# Mutating a nanobody against a PIN family protein

The target was a putative toxin-antitoxin system toxin component of the PIN family, from Chloroflexota.

Target sequence: MRVLLDTNILISYLLHPDSDSPVVQIVEAAVLGHFTLLLPEALLAELAARIATKPYLAQRIKPEQLAQLADILRDVAVTVPRIAQAIPAVTRDPKDDYLLAYALVGQADCLVTGDDDLLALGNRAGIAILSPRAFWETFSG

Starting nanobody, numbered sequentially along the chain: QVQLQESGGGLVQAGGSLRLSCAVSGIKIGKRRFYWYRQAPGKQRELVAIIYANGNTEYADSAKGRFTISRDNTKNTVYLQMDNLKPEDTAVYYCNAYYNGEAYWGQGTQVTVSS

Backbone model:
Amino acid sequence: MRVLLDTNILISYLLHPDSDSPVVQIVEAAVLGHFTLLLPEALLAELAARIATKPYLAQRIKPEQLAQLADILRDVAVTVPRIAQAIPAVTRDPKDDYLLAYALVGQADCLVTGDDDLLALGNRAGIAILSPRAFWETFSG
Amino acid sequence: QVQLQESGGGLVQAGGSLRLSCAVSGIKIGKRRFYWYRQAPGKQRELVAIIYANGNTEYADSAKGRFTISRDNTKNTVYLQMDNLKPEDTAVYYCNAYYNGEAYWGQGTQVTVSS
């Protein structure tokens, strides 16, 4: 199973890595190799930049936490190369368009997101768009 | 202050067993999740096993069926029982936990499995 995670899921994990939430369980399953995690080539750099530029994230997520996660993900994940083409504006949020494009190019079976606009699309081009809880219930069930 | 100290590593023949211990001080372990990681020479650190607050466990596919994570709250110690060891299990093994959002690591214990 090939799965793309919304960047916000990785941020939520880094904020509360010791919680029992579906978000933490999903990231742990990816790191354990229980499914194939797809990683857009620039995603880790974008994650680092977002954490550095948002004060509430920078205060709560130490650089060491991010560096450790990044090293592990580079090792276990399958990289999706940078999309050279312009990403179509299909939704009202460029981040959602980015996620859809990488899910399609990476041949994802699932896109996991908490974004209601993406979730409303349901199944798109053979990709199941699921909340963290819905994914975890399906995957662990 | 929270400290983790691994022990129980050593040299063992393939097919053998070892039990690693992670002695924890500064916090009670009973309602906390704990992790075992390993790092082989030239490789990235790899998550091997998790024990959750409720006692449930999860394992990497490479460890499932051979390794067992457990804890003893009276000794404040987390264990990794490693059975049917293979040369590819050769690594430094680290225990890890979070407390108040901070990650804590032990210094590691060397496991060497000879063929």

All structures and binding changes here came from a computational model judging predicted interfaces, and none was measured.

## 1. R33V

The complex with the binder bearing R33V was predicted to be far looser than with the starting design, which remained the incumbent. In CDR1, R33 had formed salt bridges with target D20 and E28 and a hydrogen bond to the backbone of target S19. A short, nonpolar valine side chain can make none of these, which probably explained why the design had no reliable pose.

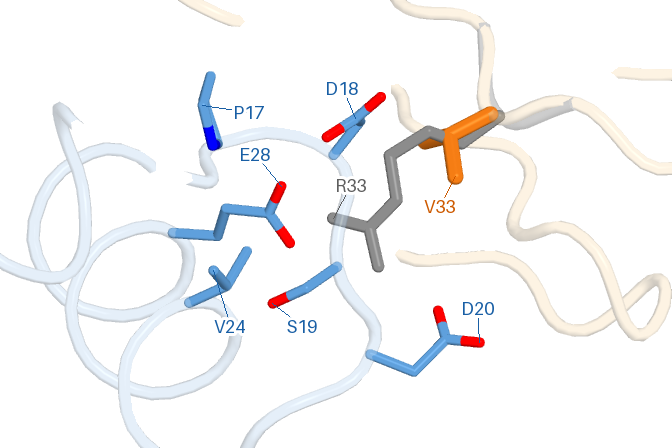
R33V laid onto the earlier pose near target S19, D20 and E28, with the old side chain gray, the new one orange and target residues blue. Dashes in these pictures mark polar contacts in a single prediction; the text goes by what most predictions agree on, which may be fewer bonds.

## 2. E102R

E102R was computed to be unfavorable for binding and was dropped. This CDR3 glutamate had made a salt bridge with target K62. Arginine would put one positive charge near another, a plausible cost, although the mutant's placement was too uncertain to confirm it.

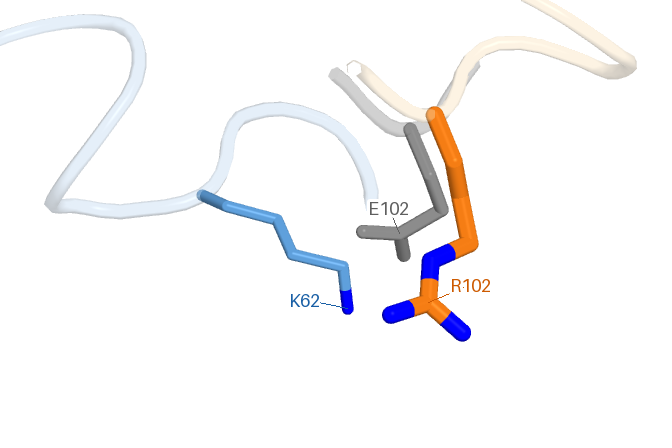
E102R beside target K62.

## 3. Y98F

Where Y98F was made, the binder's predicted affinity fell sharply, so the tyrosine stayed. In CDR3, Y98 had rested against target P17 and D18. Phenylalanine keeps the ring and lacks only the hydroxyl, suggesting that this group mattered. The packing contacts alone did not explain so large a loss, and the mutant gave no dependable pose to inspect.

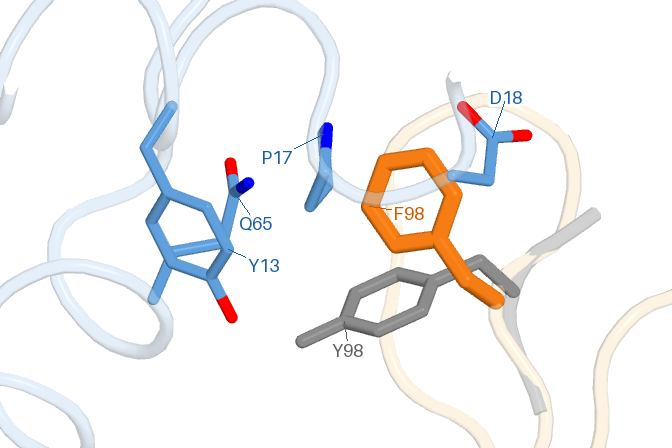
Y98F laid onto the earlier pose, with target Y13, P17, D18 and Q65.

## 4. R33H and Y98R

With R33H and Y98R, the modelled complex was far looser than the incumbent's, and both were discarded. Histidine is shorter than arginine and mostly uncharged, so it was unlikely to maintain the bridges to target D20 and E28. Y98R meanwhile removed the ring lying against target P17 and D18. No clear binding mode emerged, and either mutation or both could have been responsible.

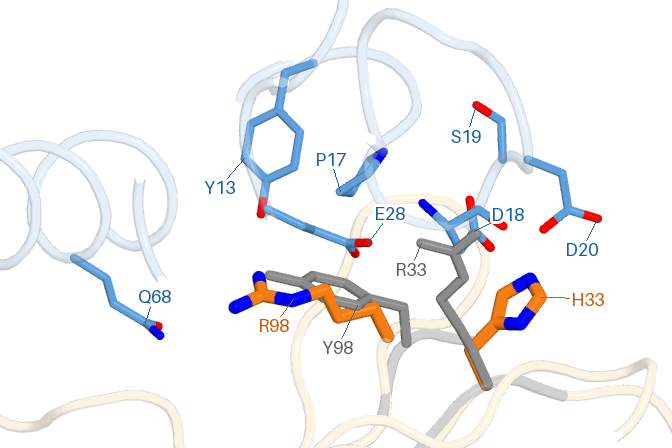
R33H and Y98R laid onto the earlier pose near target P17, D18, D20 and E28.

## 5. Y52W and E102T

Y52W with E102T was predicted to be strongly unfavorable for binding, and neither was kept. In CDR2, Y52 had hydrogen bonded to target E28, while binder E102 had paired with target K62. Tryptophan adds bulk and lacks the tyrosine hydroxyl, and threonine has no charge for a salt bridge. Their effects could not be separated, and the new contacts were uncertain.

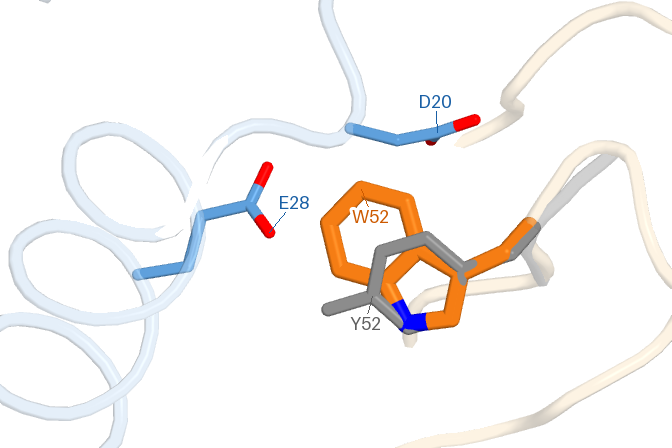
Y52W laid onto the earlier pose beside target D20 and E28.

## 6. Y98E

With Y98E, computed affinity dropped steeply, and the incumbent stood. The mutant could not be placed reliably, but glutamate would offer target P17 no aromatic face and would bring a negative charge near target D18. Taken with Y98F, this suggested that the position needed both ring and hydroxyl.

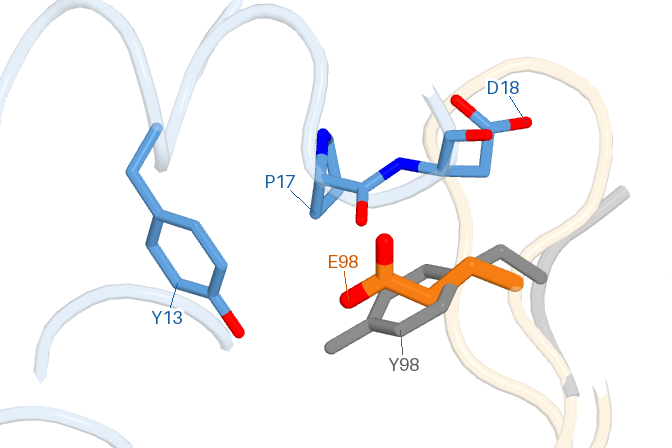
Y98E laid onto the earlier pose, with target Y13, P17 and D18.

## 7. R33S

The binder bearing R33S was expected to form a much looser complex than the incumbent and was set aside. Serine can hydrogen bond, but it lacks the reach and charge that had let arginine engage target S19, D20 and E28 at once. As with valine, the pose was unresolved, so polarity alone seemed insufficient.

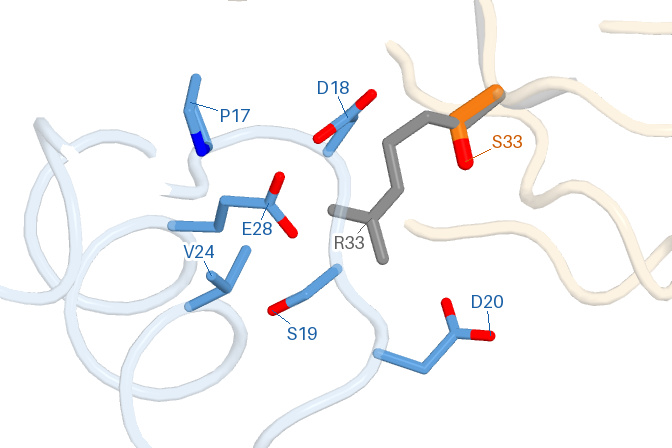
R33S laid onto the earlier pose near target S19, D20 and E28.

## 8. Y52K

Y52K was predicted to be strongly favorable for binding, and this design became the incumbent. The tyrosine's hydrogen bond to target E28 gave way to one from lysine to target Q25, and binder R33 gained packing against target S19. A flexible, positive donor plausibly suited a surface bearing the target acids D20 and E28, although the lysine formed no salt bridge with either.

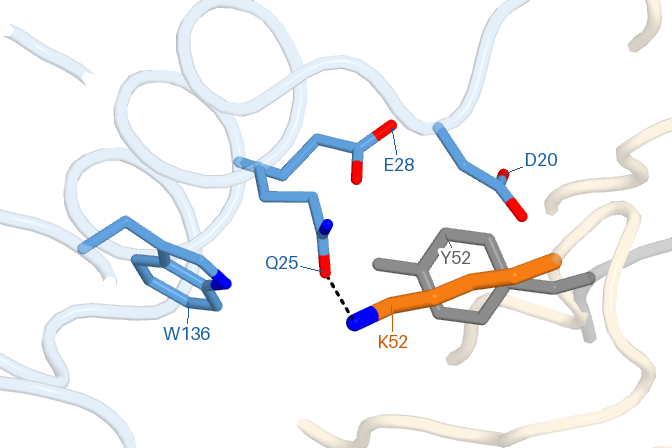
Y52K among target D20, Q25, E28 and W136.

## 9. G101A

Where G101A was added, predicted affinity was roughly preserved, and the incumbent kept its glycine. This CDR3 residue had only grazed target D18 and Q65, whereas alanine made backbone hydrogen bonds to both. The methyl group appeared to be tolerated, but the extra bonds brought no clear benefit.

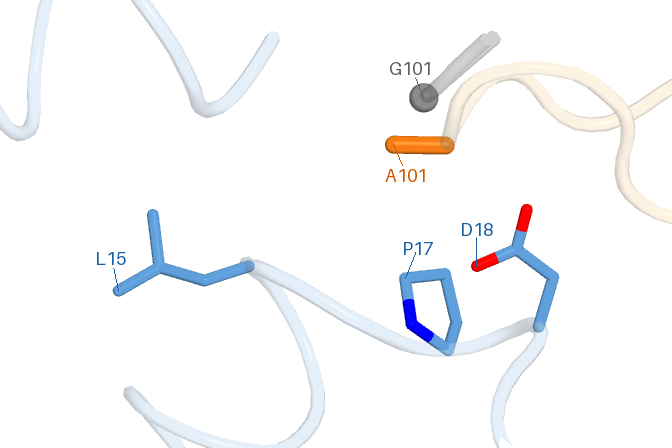
G101A beside target L15, P17 and D18.

## 10. Y35D

The complex carrying Y35D was modelled as far looser than the incumbent's, so the mutation was rejected. In CDR1, Y35 had both packed against target E28 and hydrogen bonded to it. Aspartate removed the ring and the donor and would face that glutamate with a like charge, probably explaining why no convincing pose was found.

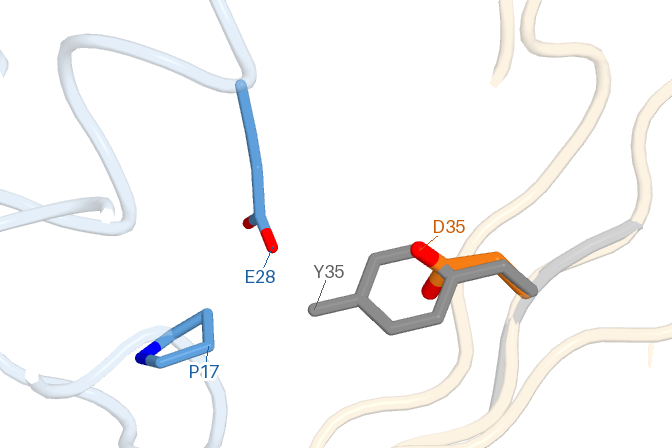
Y35D laid onto the earlier pose, with target P17 and E28.

## 11. R33Y and N54I

Together, R33Y and N54I were computed to be highly unfavorable for binding, and neither was carried forward. Binder N54, in CDR2, had only brushed target D20, while binder R33 had held target S19, D20 and E28. Losing the arginine's charge was the likelier cause, given the earlier substitutions there. With two mutations and no trustworthy pose, though, a cost from the nonpolar isoleucine could not be excluded.

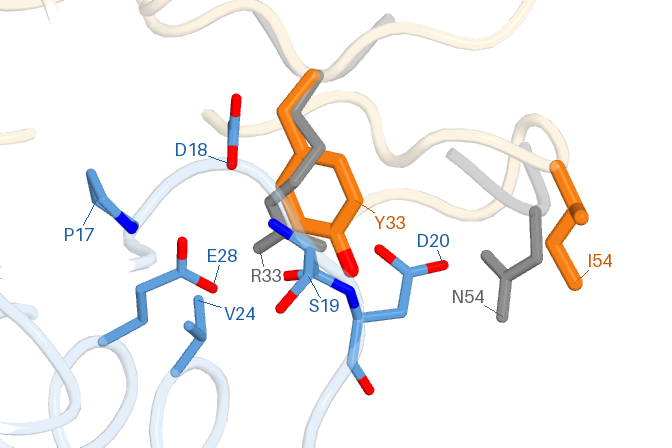
R33Y and N54I laid onto the earlier pose near target S19, D20 and E28.

## 12. A53K

With A53K, the binder's predicted affinity climbed, and the mutation joined Y52K in the incumbent. The CDR2 alanine had scarcely reached target D20. Lysine packed against target D18 and D20, hydrogen bonded to the backbone of D18, and bonded through its own backbone to D20. Its length and positive charge probably suited this acidic loop.

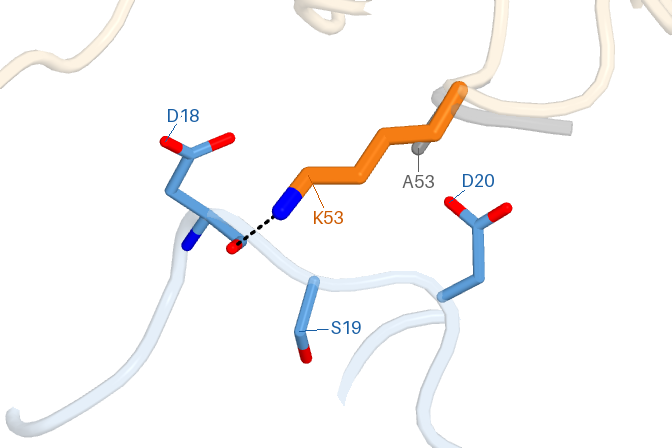
A53K beside target D18, S19 and D20.

## 13. E102I

The binder bearing E102I was predicted to form a far looser complex than the incumbent and was discarded. Isoleucine traded the salt bridge with target K62 for packing against target K62 and Q65, and binder K53 lost its packing on target D18. The rigid, beta-branched side chain apparently did not fit well enough to repay those losses.

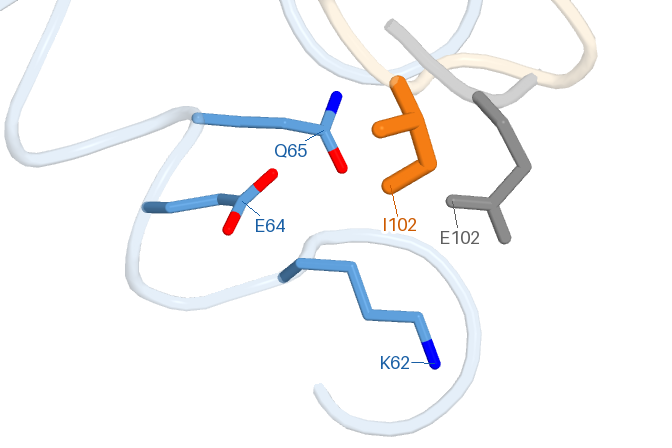
E102I with target K62, E64 and Q65.

## 14. E102L and A103M

E102L with A103M was favorable for predicted binding, and both entered the incumbent. Leucine gave up the salt bridge to target K62 and lay against target K62, E64 and Q65. Next along CDR3, alanine had made no lasting contact, whereas methionine packed against target Q68 and I72 and used its backbone to hydrogen bond to Q68.

The framework contacts shifted too: binder Y37 met target I72, and binder R45 gained a salt bridge to target D71 and a hydrogen bond to its backbone. Binder K53 and Y98 lost packing on target D18, as did binder W105 on target Q68. Broader contact along the target helix may have outweighed the losses, but neither mutation was tested alone, so the credit belonged to the pair.

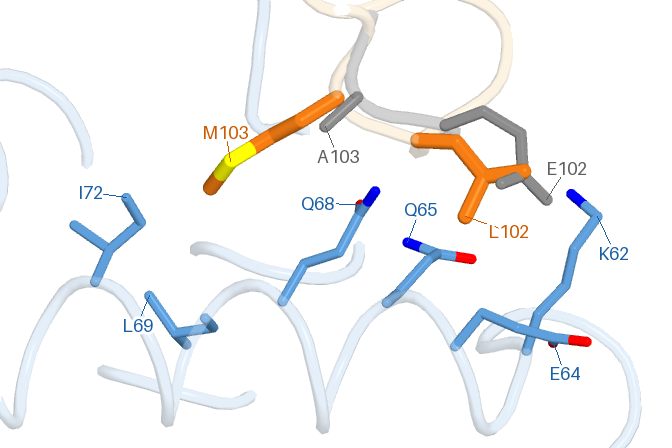
E102L and A103M, with the old binder laid onto the new pose, near target K62, E64, Q65, Q68 and I72.

## 15. N100D and G101N

Where N100D and G101N were made, computed affinity stayed about level, and the incumbent was retained. In CDR3, D100 kept the backbone hydrogen bond to target K62 and added a salt bridge to it. Binder N101 kept the backbone bond to target Q65, packed against target P17 and Q65, and hydrogen bonded to the backbone of target L15.

Elsewhere, binder K53 regained packing on target D18, while binder R45 lost its bond to the backbone of target D71. The cost of stripping water from polar groups may have offset the added contacts.

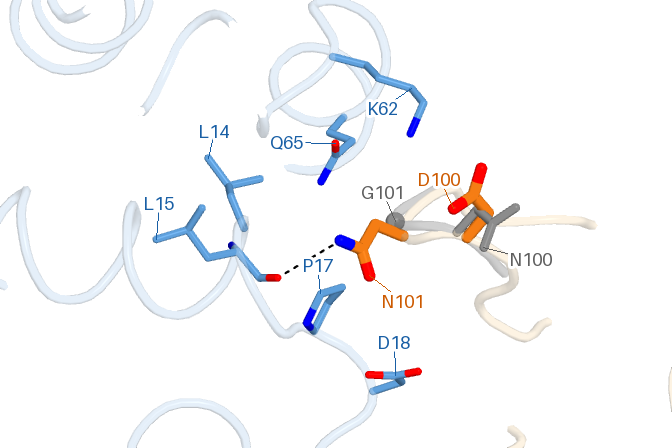
N100D and G101N near target L15, P17, K62 and Q65.

## The best design and what the predictions favored

The best design carried Y52K, A53K, E102L and A103M. It was predicted to bind far better than the starting nanobody, with a confidently modelled interface.

Final sequence: QVQLQESGGGLVQAGGSLRLSCAVSGIKIGKRRFYWYRQAPGKQRELVAIIKKNGNTEYADSAKGRFTISRDNTKNTVYLQMDNLKPEDTAVYYCNAYYNGLMYWGQGTQVTVSS

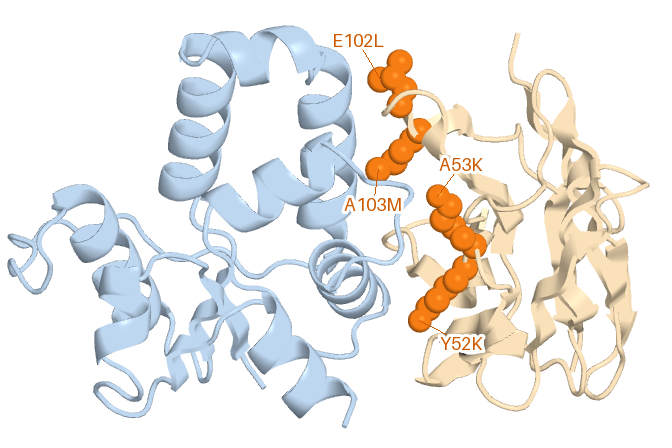
The whole final complex, with the target pale blue, the binder pale orange and side chains differing from the start as orange spheres.

Around target D18, D20, Q25 and E28, the predictions favored long, positive side chains and hydrogen bond donors: arginine at binder position 33, tyrosine at 35, and lysines at 52 and 53. Binder R32 also bridged to target D18. Position 98 favored tyrosine, which in the final model packed against target Y13 and P17 and hydrogen bonded to Y13, a possible reason for its sensitivity.

Along target E64 to I72, the predictions favored leucine and methionine together at binder positions 102 and 103. Framework Y37 and W105 supported them against target I72, and binder R45 paired with target D71 and D75. Binder L47 and I50 covered target L32, though none of these supporting positions was varied.

The changes to avoid, by these predictions, were replacing binder R33 or Y98, putting an acid at 35, and placing arginine or isoleucine alone at 102. Extra polar contacts at binder positions 100 and 101 were tolerated but brought no clear gain in predicted affinity.